The binder in this study covers a strongly acidic patch on a VapC9 PIN-like domain-containing protein from a Thermoproteota archaeon. Glutamates line a helix, a strand and the loop that follows it, and beside them lies a small hydrophobic surface formed by helical side chains.

The target sequence is: MDELEMSRLLVLDSSVLFAIFEKDVPIDLSSIIDLVHPKRLVILSPCVEEIEGKMESGSLRERSIARSIIATIRKLGIDEEECELEVCDEAIISYCRGKRNVVVATLDNELKNRLLKEGIAVIYLRASKKPVLEEPQV

The binder is a nanobody (VHH), which starts as: EVQLVESGGGLVQAGGSLRLSCAASGSNISEHRMRWYRQAPGKQRELVASISFSGLIYYVDSVKGRFTISRDNAENTLYLQMNSLKPEDTAVYYCWDRRISGLSPDYWGQGTQVTVSS

The predicted pose of the binder on its target:
């Protein structure tokens, strides 16, 4: 059995999805996917609820972007994983804790640093606006 | 104020089907995530299925392809269609609601017993 085919989950933070779809960053979801070649894409339920909150109470632009993100989740078959925690960042930390086969995509530096301290690989943007996969230190 | 009333449980032979209903009042189920949980004797309550505000659906692996969650917004009722039932599906099934995430408590129904005989 090929270990690489079974090894990687890509966990998406809602903030990176908003930034990509608002076109606030010069990257798209495919460039993040191509950096990791994951077997599954995952979004956690509290992060879905953040996106859905914008569908209800956001500006017209935010509502349109949130609907586009939800449509993309369906089209790409991004797996929603249920988490009882209510805050997206905390859910990501809890979900990933103890797993070595996950990579988190986020633009939140605090979340990135917390994940790296937990031994979790992270995709983020450098100052050059290029996505970077950072593995936790040994 | 939120009340959830489950119904539709019963005794059924393996391979059979049941449709559970959860009638809600004091909460508009179309406006937030709804969940089904189950609890077998001597075990912790476990999530079975959920449906998000926008209609994204989750199932635990053991029920995928056999169970279908849905809701009827006009009747304010959540459903769980359970097909190809197995003895390991035997449990009390609970409907779950959290009207306002982060602000309201979790609301649970009284549960409905599902017993699957082999």
């Amino acid at each position: 059995m090929d270990e690489l085919e079974m090894s990687r989950l890509l966990v998406l933070d809602s903030s990176v999805l908003f930034a990509i779809f608002e076109k606030d960053v010069p990257i798209d979801l495919s460039s993040i996917i191509d950096l990791v070649h994951p077997k599954r894409l995952v979004i956690l339920s509290p992060c879905v609820e953040e996106i859905e909150g914008k569908m209800e109470s956001g500006s017209l632009r935010e509502r349109s972007i949130a609907r586009s993100i939800i449509a993309t989740i369906r089209k790409l078959g991004i797996d929603e994983e249920e988490c009882e925690l209510e805050v997206c960042d905390e859910a990501i930390i809890s979900y990933c804790r103890g797993k070595r086969n996950v990579v988190v995509a986020t633009l939140d530096n605090e979340l990135k640093n917390r994940l790296l301290k937990e031994g979790i690989a992270v995709i983020y943007l450098r100052a050059s606006k290029k996505p970077v996969l950072e593995e936790p230190q040994v | 104020e939120v009340q959830l009333v489950e119904s539709g449980g019963g005794l059924v032979q393996a391979g059979g089907s049941l449709r559970l209903s959860c009638a809600a009042s004091g909460s508009n189920i179309s406006e937030h995530r709804m969940r089904w949980y189950r609890q077998a004797p001597g075990k912790q309550r476990e999530l079975v299925a959920s449906i998000s505000f926008s209609g994204l659906i989750y199932y635990v692996d053991s029920v995928k392809g056999r169970f279908t969650i849905s809701r009827d917004n006009a009747e304010n009722t959540l459903y769980l269609q359970m097909n190809s039932l197995k003895p390991e599906d035997t449990a009390v099934y609970y409907c779950w609601d959290r009207r306002i995430s982060g602000l309201s408590p979790d609301y649970w129904g009284q549960g409905t017993q599902v017993t699957v005989s082999s």

All structures and outcomes here are computed predictions, plausible but never checked by measurement. Residues are numbered sequentially along each chain, without an antibody scheme, and every mutation is in the binder.

At the start, binder Arg33 in CDR1 forms salt bridges with target Glu49, Glu80 and Glu82, while binder Arg35 also pairs with target Glu82. CDR2 lies against the helices around target Glu52, and binder Arg98 in CDR3 reaches target Glu86. Each mutant is made from, and compared with, the best design so far: the baseline.

## Mutant 1: positions 53, 99 and 104

Problem: Would p.Phe53Val, p.Arg99Lys and p.Ser104Ala leave the nanobody binding any differently from the baseline?

Solution: No, predicted binding is essentially the same, so the baseline stays. Phe53 in CDR2 rests against target Glu52, Met55 and Glu56, whereas valine only grazes target Glu52. Neither CDR3 position has a lasting contact before or after. The ring's extra reach apparently adds little.

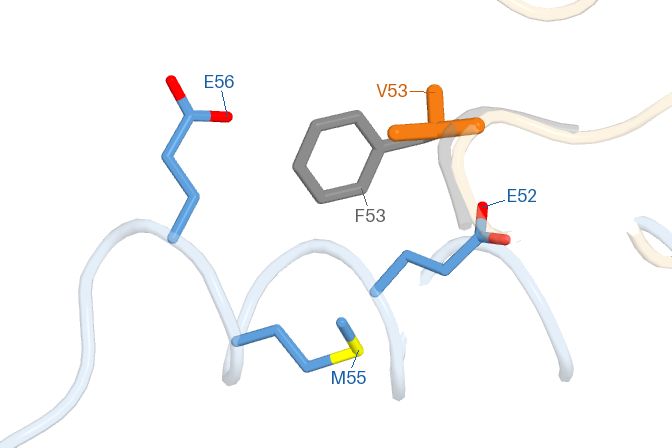
The p.Phe53Val site, with the old side chain in gray, the new one in orange, and target Glu52, Met55 and Glu56 in blue. The close-ups each come from a single predicted structure, whose polar contacts are dashed; the description keeps to bonds found in a majority of the models.

## Mutant 2: positions 35 and 58

Problem: How do p.Arg35Tyr and p.Tyr58Lys alter the way the binder recognises the target?

Solution: Predicted recognition becomes far worse. In the baseline, Arg35 pairs with target Glu82, and Tyr58 in CDR2 leans on that same glutamate. The mutant cannot be placed reliably on the target, so its contacts are unknown. A lysine at 58 probably cannot replace both the lost salt bridge and the lost packing.

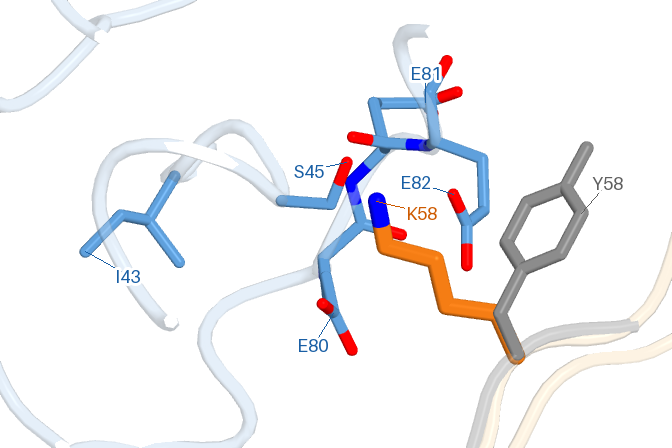
The p.Tyr58Lys mutation, overlaid on the baseline pose near target Glu80, Glu81 and Glu82.

## Mutant 3: position 53

Problem: If the p.Phe53Trp mutant were made, would it lose grip on the target?

Solution: Yes, its grip is expected to loosen. Tryptophan lies against target Glu52, Met55 and Glu56 just as phenylalanine does, so the contacts alone do not explain the loss. The larger ring may simply fit less comfortably against the helix.

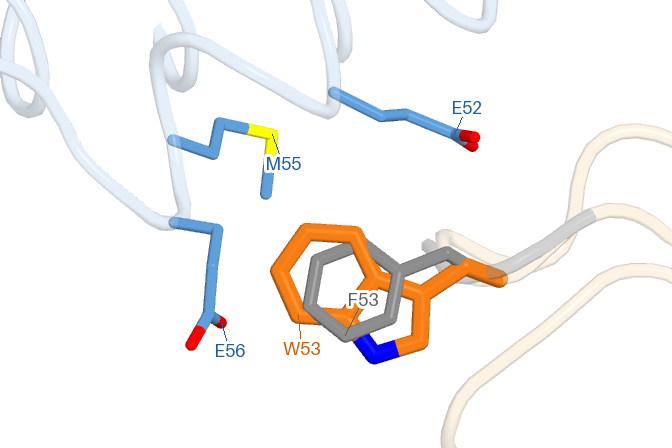
The p.Phe53Trp mutation beside target Glu52, Met55 and Glu56.

## Mutant 4: methionine at 102

Problem: Can p.Gly102Met out-bind the baseline?

Solution: No, it falls far short in the prediction. Gly102 in CDR3 has no stable hold on the target, and the mutant has no dependable docked position. With no direct contact to lose, the cause may be a change in the loop's shape.

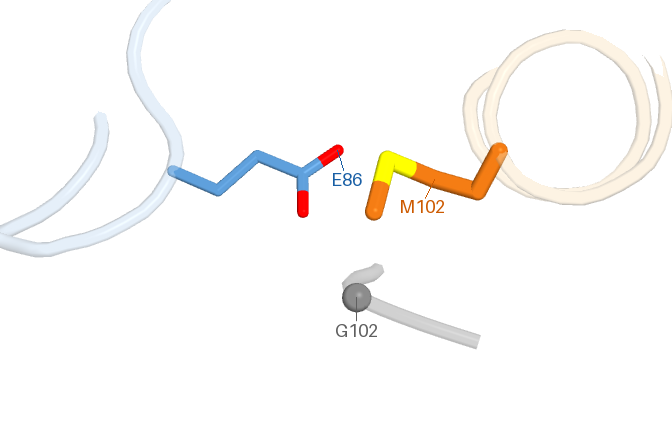
The p.Gly102Met mutation, overlaid on the baseline pose with target Glu86.

## Mutant 5: proline at 102

Problem: Does p.Gly102Pro make the nanobody bind better?

Solution: No, it is predicted to bind worse. Again no steady contact is removed, and the mutant's placement is uncertain. Proline restricts the backbone where glycine allows freedom, which may not suit the loop in this baseline.

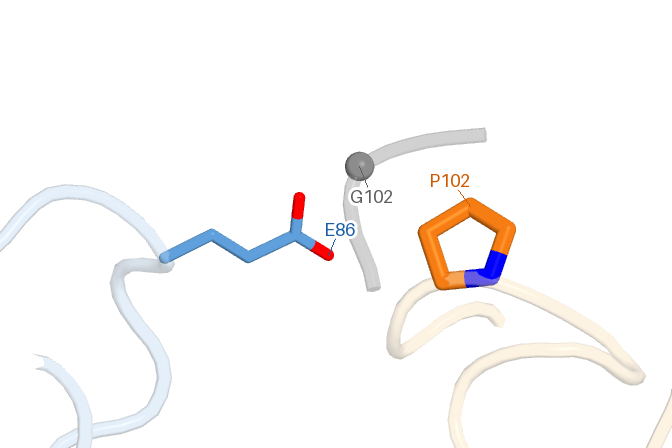
The p.Gly102Pro mutation, superimposed on the baseline pose with target Glu86.

## Mutant 6: position 34

Problem: Would p.Met34Leu leave the nanobody binding any differently?

Solution: Yes, it is predicted to bind more strongly, and it becomes the baseline. Neither methionine nor leucine at this CDR1 position keeps contact with the target. Elsewhere, binder Arg33 gains packing against target Glu49, and binder Ile100 against target Glu52, while binder Glu31 comes close to the like-charged target Glu56. Position 34 usually points into a nanobody's core, so leucine may adjust how the loops sit.

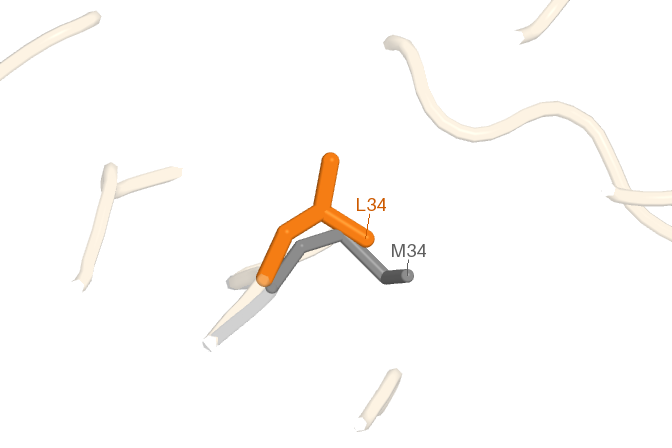
The p.Met34Leu mutation, with no target residue near enough to be drawn.

## Mutant 7: positions 31 and 35

Problem: How do p.Glu31Ala and p.Arg35Phe alter recognition of the target?

Solution: Modelled recognition worsens sharply. These CDR1 mutations remove a negative charge near target Glu56 and the salt bridge to target Glu82, and no trustworthy complex emerges. Phenylalanine cannot balance a carboxylate's charge, but either mutation could contribute to the loss.

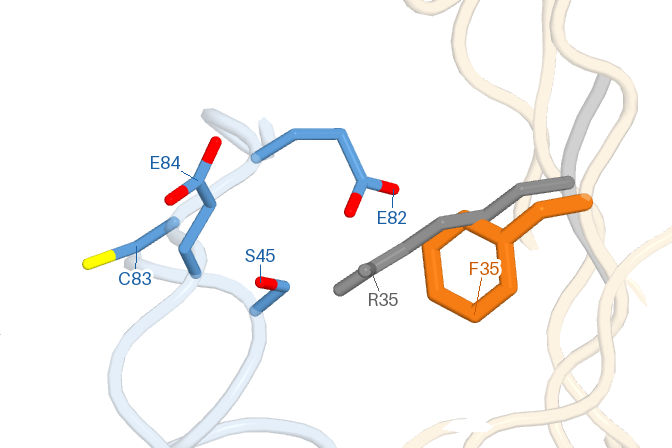
The p.Arg35Phe mutation with target Ser45, Glu82, Cys83 and Glu84.

## Mutant 8: positions 31, 54 and 100

Problem: Would a mutant carrying p.Glu31Ile, p.Ser54Tyr and p.Ile100Ala lose grip on the target?

Solution: Yes, its predicted grip loosens greatly. Ser54 in CDR2 hydrogen-bonds with target Glu52 and Arg74 and nestles against target Met55 and Ile70. Ile100 touches target Glu52 and Glu56, and binder Glu31 sits near the latter. The new contacts are unresolved, but tyrosine plausibly crowds a tight site while alanine gives up packing.

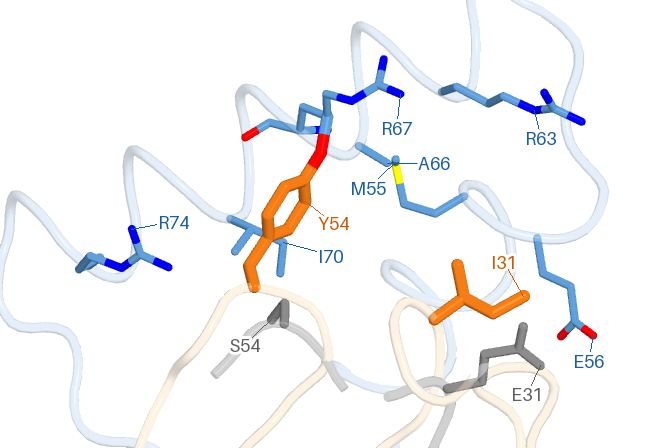
The p.Ser54Tyr and p.Glu31Ile mutations with target Met55, Glu56, Ile70 and Arg74.

## Mutant 9: positions 58 and 98

Problem: Can p.Tyr58Ile with p.Arg98Gly out-bind the baseline?

Solution: No, its computed binding falls far short. In this baseline, Tyr58 lies along target Glu81 and Glu82, and Arg98 forms salt bridges with target Glu49 and Glu86. The mutant finds no convincing fit, perhaps because it sheds both a broad ring and a positive charge facing an acidic surface.

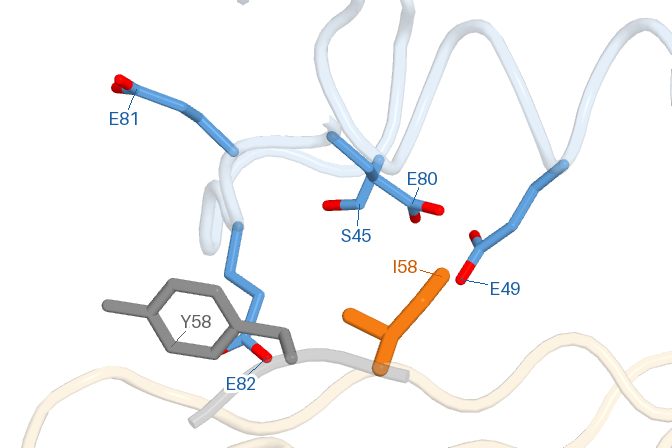
The p.Tyr58Ile mutation near target Glu80, Glu81 and Glu82.

## Mutant 10: positions 35 and 100

Problem: Do p.Arg35His and p.Ile100His improve binding?

Solution: No, predicted binding is much worse. Arg35 normally pairs with target Glu82, and Ile100 rests on target Glu52 and Glu56. Where the histidines would sit is unclear. Histidine is shorter than arginine, mostly uncharged at neutral pH and more polar than isoleucine, so it may fill neither role.

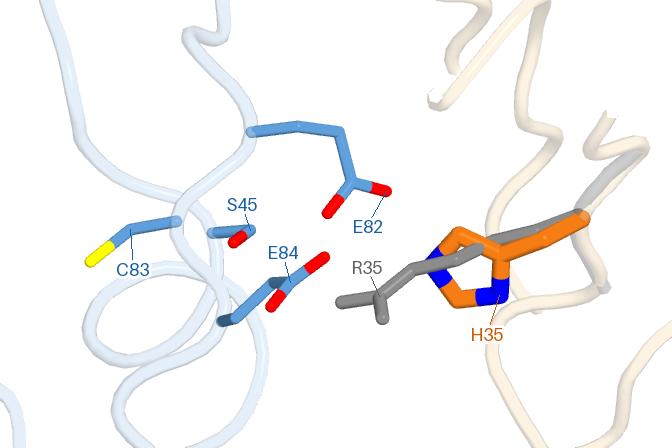
The p.Arg35His mutation, overlaid on the baseline pose near target Glu82, Cys83 and Glu84.

## Mutant 11: positions 33 and 54

Problem: Would p.Arg33Phe and p.Ser54Met leave the nanobody binding any differently?

Solution: Yes, it is expected to bind far more weakly. Phenylalanine cannot reproduce the salt bridges from Arg33 to target Glu49, Glu80 and Glu82. Methionine adds length where Ser54 fits closely against target Glu52, Met55 and Ile70. Either change could explain why no clear binding arrangement appears.

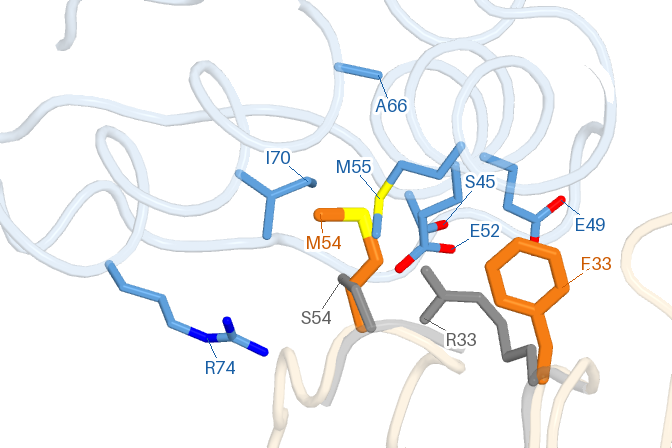
The p.Arg33Phe and p.Ser54Met mutations, overlaid on the baseline pose with target Glu49, Glu52, Met55 and Ile70.

## Mutant 12: positions 53, 54 and 99

Problem: How do p.Phe53Val, p.Ser54Ala and p.Arg99Lys alter recognition?

Solution: Predicted recognition improves, and all three mutations join the baseline. Val53 stays against target Glu52 and gains a backbone hydrogen bond to it. Ala54 loses serine's side-chain hydrogen bond but keeps the backbone bonds to target Glu52 and Arg74, along with packing against target Glu52 and Ile70. Both positions let go of target Met55, and Lys99 drops the salt bridge that Arg99 has by now formed with target Glu56.

Smaller side chains may let CDR2 settle against the helix. It is tempting to credit alanine, since mutant 1 includes the other two mutations and only ties. However, that mutant also carries p.Ser104Ala and lacks p.Met34Leu, so the comparison isolates nothing.

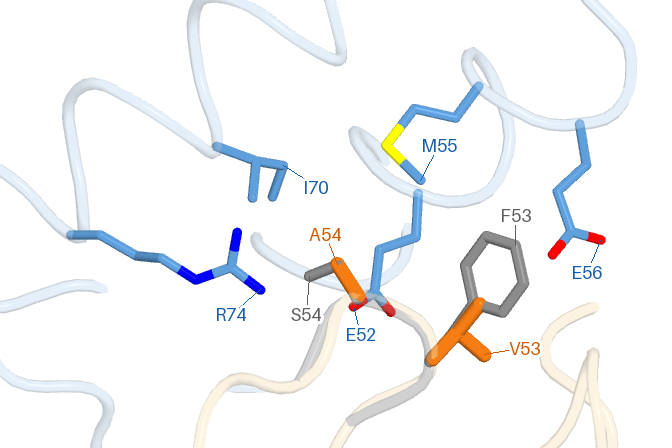
The p.Ser54Ala and p.Phe53Val mutations with target Glu52, Met55, Ile70 and Arg74.

## Mutant 13: positions 33, 54 and 58

Problem: With p.Arg33Asn, p.Ala54Tyr and p.Tyr58Lys, would the binder lose grip?

Solution: Yes, its modelled grip loosens drastically. The mutations remove the charge that pairs with target Glu49, Glu80 and Glu82, add bulk beside target Glu52 and Ile70, and take the ring away from target Glu82. No reliable complex results, and the three effects cannot be separated.

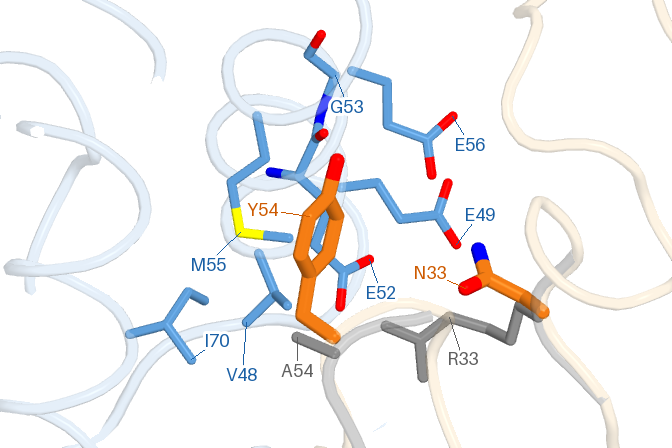
The p.Ala54Tyr and p.Arg33Asn mutations, overlaid on the baseline pose with target Glu49, Glu52 and Ile70.

## Mutant 14: position 31

Problem: Can p.Glu31Ile out-bind the baseline?

Solution: No, it is predicted to fall far short. Binder Glu31 sits near target Glu56, so removing its charge might seem helpful. Yet isoleucine makes no lasting contact, and binder Ile100 loses the packing it has in this baseline against target Glu49. The effect may be indirect, through loop positioning, as the contacts hardly explain so large a drop.

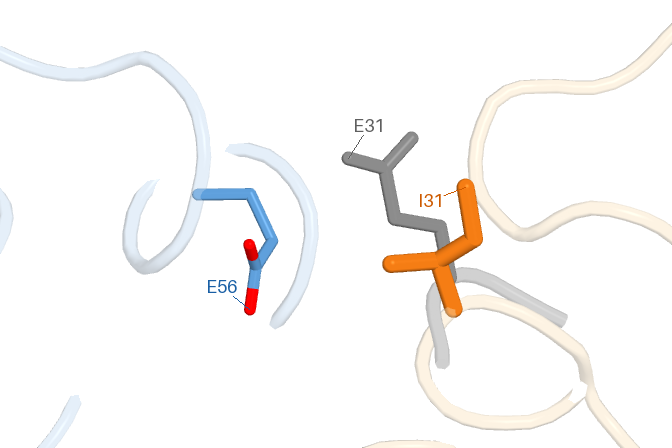
The p.Glu31Ile mutation beside target Glu56.

## Mutant 15: positions 103 and 106

Problem: Do p.Leu103Gly and p.Asp106Ala make the nanobody bind better?

Solution: Yes, predicted binding goes up, and both CDR3 mutations are carried forward. Position 103 only brushes target Glu86 before and after, and position 106 has no steady contact in either form, so direct contacts do not explain the gain. Losing a negative charge may ease repulsion from the acidic target, or glycine may relax the loop.

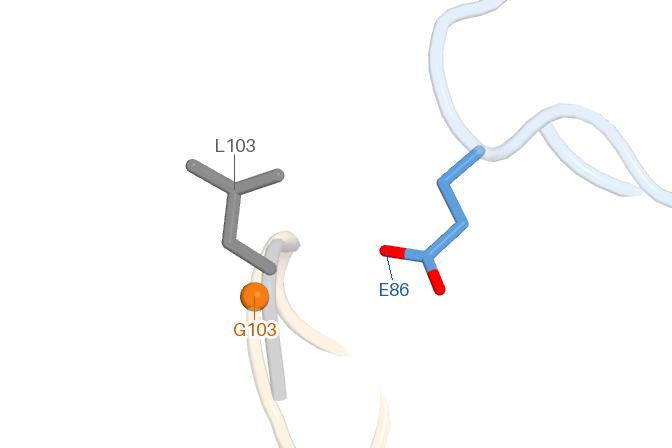
The p.Leu103Gly mutation beside target Glu86.

## Mutant 16: proline at 102 again

Problem: Would p.Gly102Pro leave the current baseline binding any differently?

Solution: No, computed binding is about the same, and glycine stays. Gly102 now just skims target Glu86, while proline has no persistent contact. The same mutation is unfavorable in mutant 5, which suggests that its cost depends on the surrounding sequence, possibly the new glycine next door.

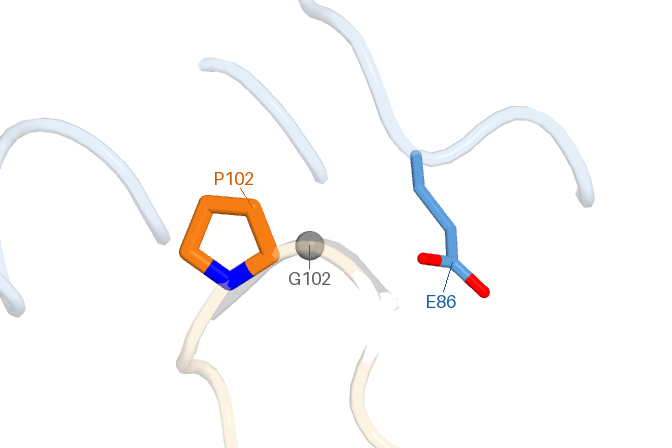
The p.Gly102Pro mutation with target Glu86.

## Mutant 17: positions 52, 53 and 98

Problem: How do p.Ser52Thr, p.Val53Leu and p.Arg98Ala alter recognition?

Solution: Predicted recognition worsens greatly. Binder Ser52 and Val53 hydrogen-bond with target Glu52, and binder Arg98 pairs with target Glu49. The mutant cannot be docked with confidence. Larger side chains may disturb the close CDR2 fit, and alanine cannot form the salt bridge.

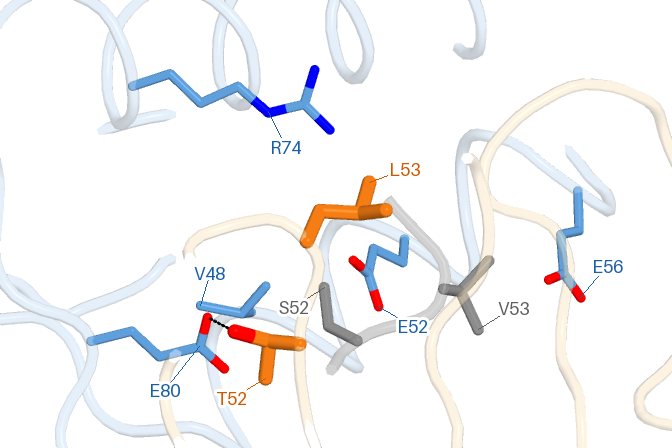
The p.Ser52Thr and p.Val53Leu mutations with target Val48, Glu52, Glu56 and Arg74.

## Mutant 18: positions 35, 52 and 102

Problem: If p.Arg35His, p.Ser52Gly and p.Gly102Arg were combined, would the binder lose grip?

Solution: Yes, its grip is expected to be far looser. The side chains that bond with target Glu82 and Glu52 are both replaced, and a long arginine arrives near target Glu86. The resulting pose is uncertain, and the new positive charge evidently does not compensate.

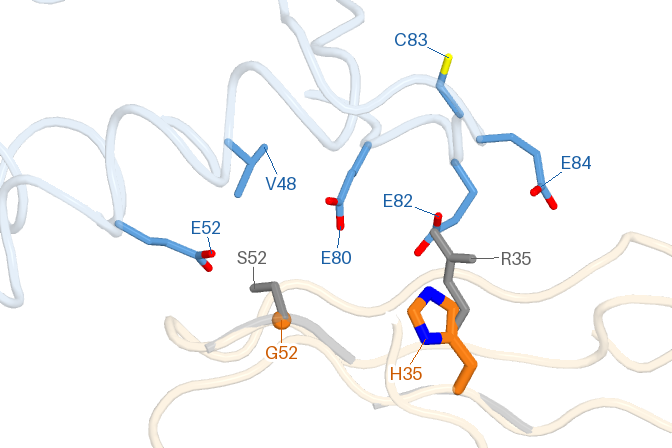
The p.Arg35His and p.Ser52Gly mutations, overlaid on the baseline pose with target Glu52, Glu80 and Glu82.

## What this target wants

The best design is mutant 15, which carries p.Met34Leu, p.Phe53Val, p.Ser54Ala, p.Arg99Lys, p.Leu103Gly and p.Asp106Ala. It is predicted to bind far better than the starting nanobody, with a confidently modelled interface.

Its sequence is: EVQLVESGGGLVQAGGSLRLSCAASGSNISEHRLRWYRQAPGKQRELVASISVAGLIYYVDSVKGRFTISRDNAENTLYLQMNSLKPEDTAVYYCWDRKISGGSPAYWGQGTQVTVSS

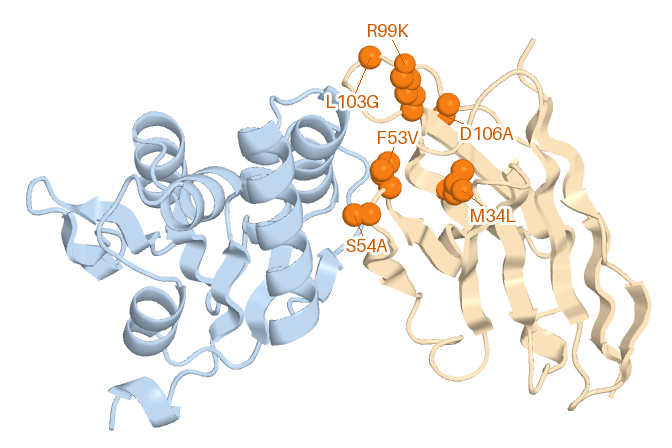
The whole final complex, with the target in pale blue, the binder in pale orange and the side chains that differ from the start as orange spheres.

The predictions favor well-placed arginines facing the glutamates: binder Arg33 for target Glu49, Glu80 and Glu82, binder Arg35 for target Glu82, and binder Arg98 for target Glu49. Binder Leu47, Ser50 and the aromatic Tyr58 complete the surroundings of target Glu82. Every mutant that replaces one of these arginines or Tyr58 fares far worse, although each also carries other mutations.

Against the helices, the predictions favor a compact CDR2. Binder Ser52, Val53 and Ala54 offer side-chain or backbone hydrogen bonds to target Glu52. Aliphatic side chains supply further packing, with binder Leu56 on target Val48 and Ile73, and binder Ile100 on target Glu49 and Glu52. Away from the main contacts, binder Leu34 is favored, as is Gly103 together with Ala106.

The changes to avoid in the binder are tryptophan at 53, methionine at 102, isoleucine in place of Glu31 and, probably, any bulky residue at 54. Overall, the modelled target prefers long, positive side chains reaching its acidic cluster and small ones where the binder's backbone meets its helices.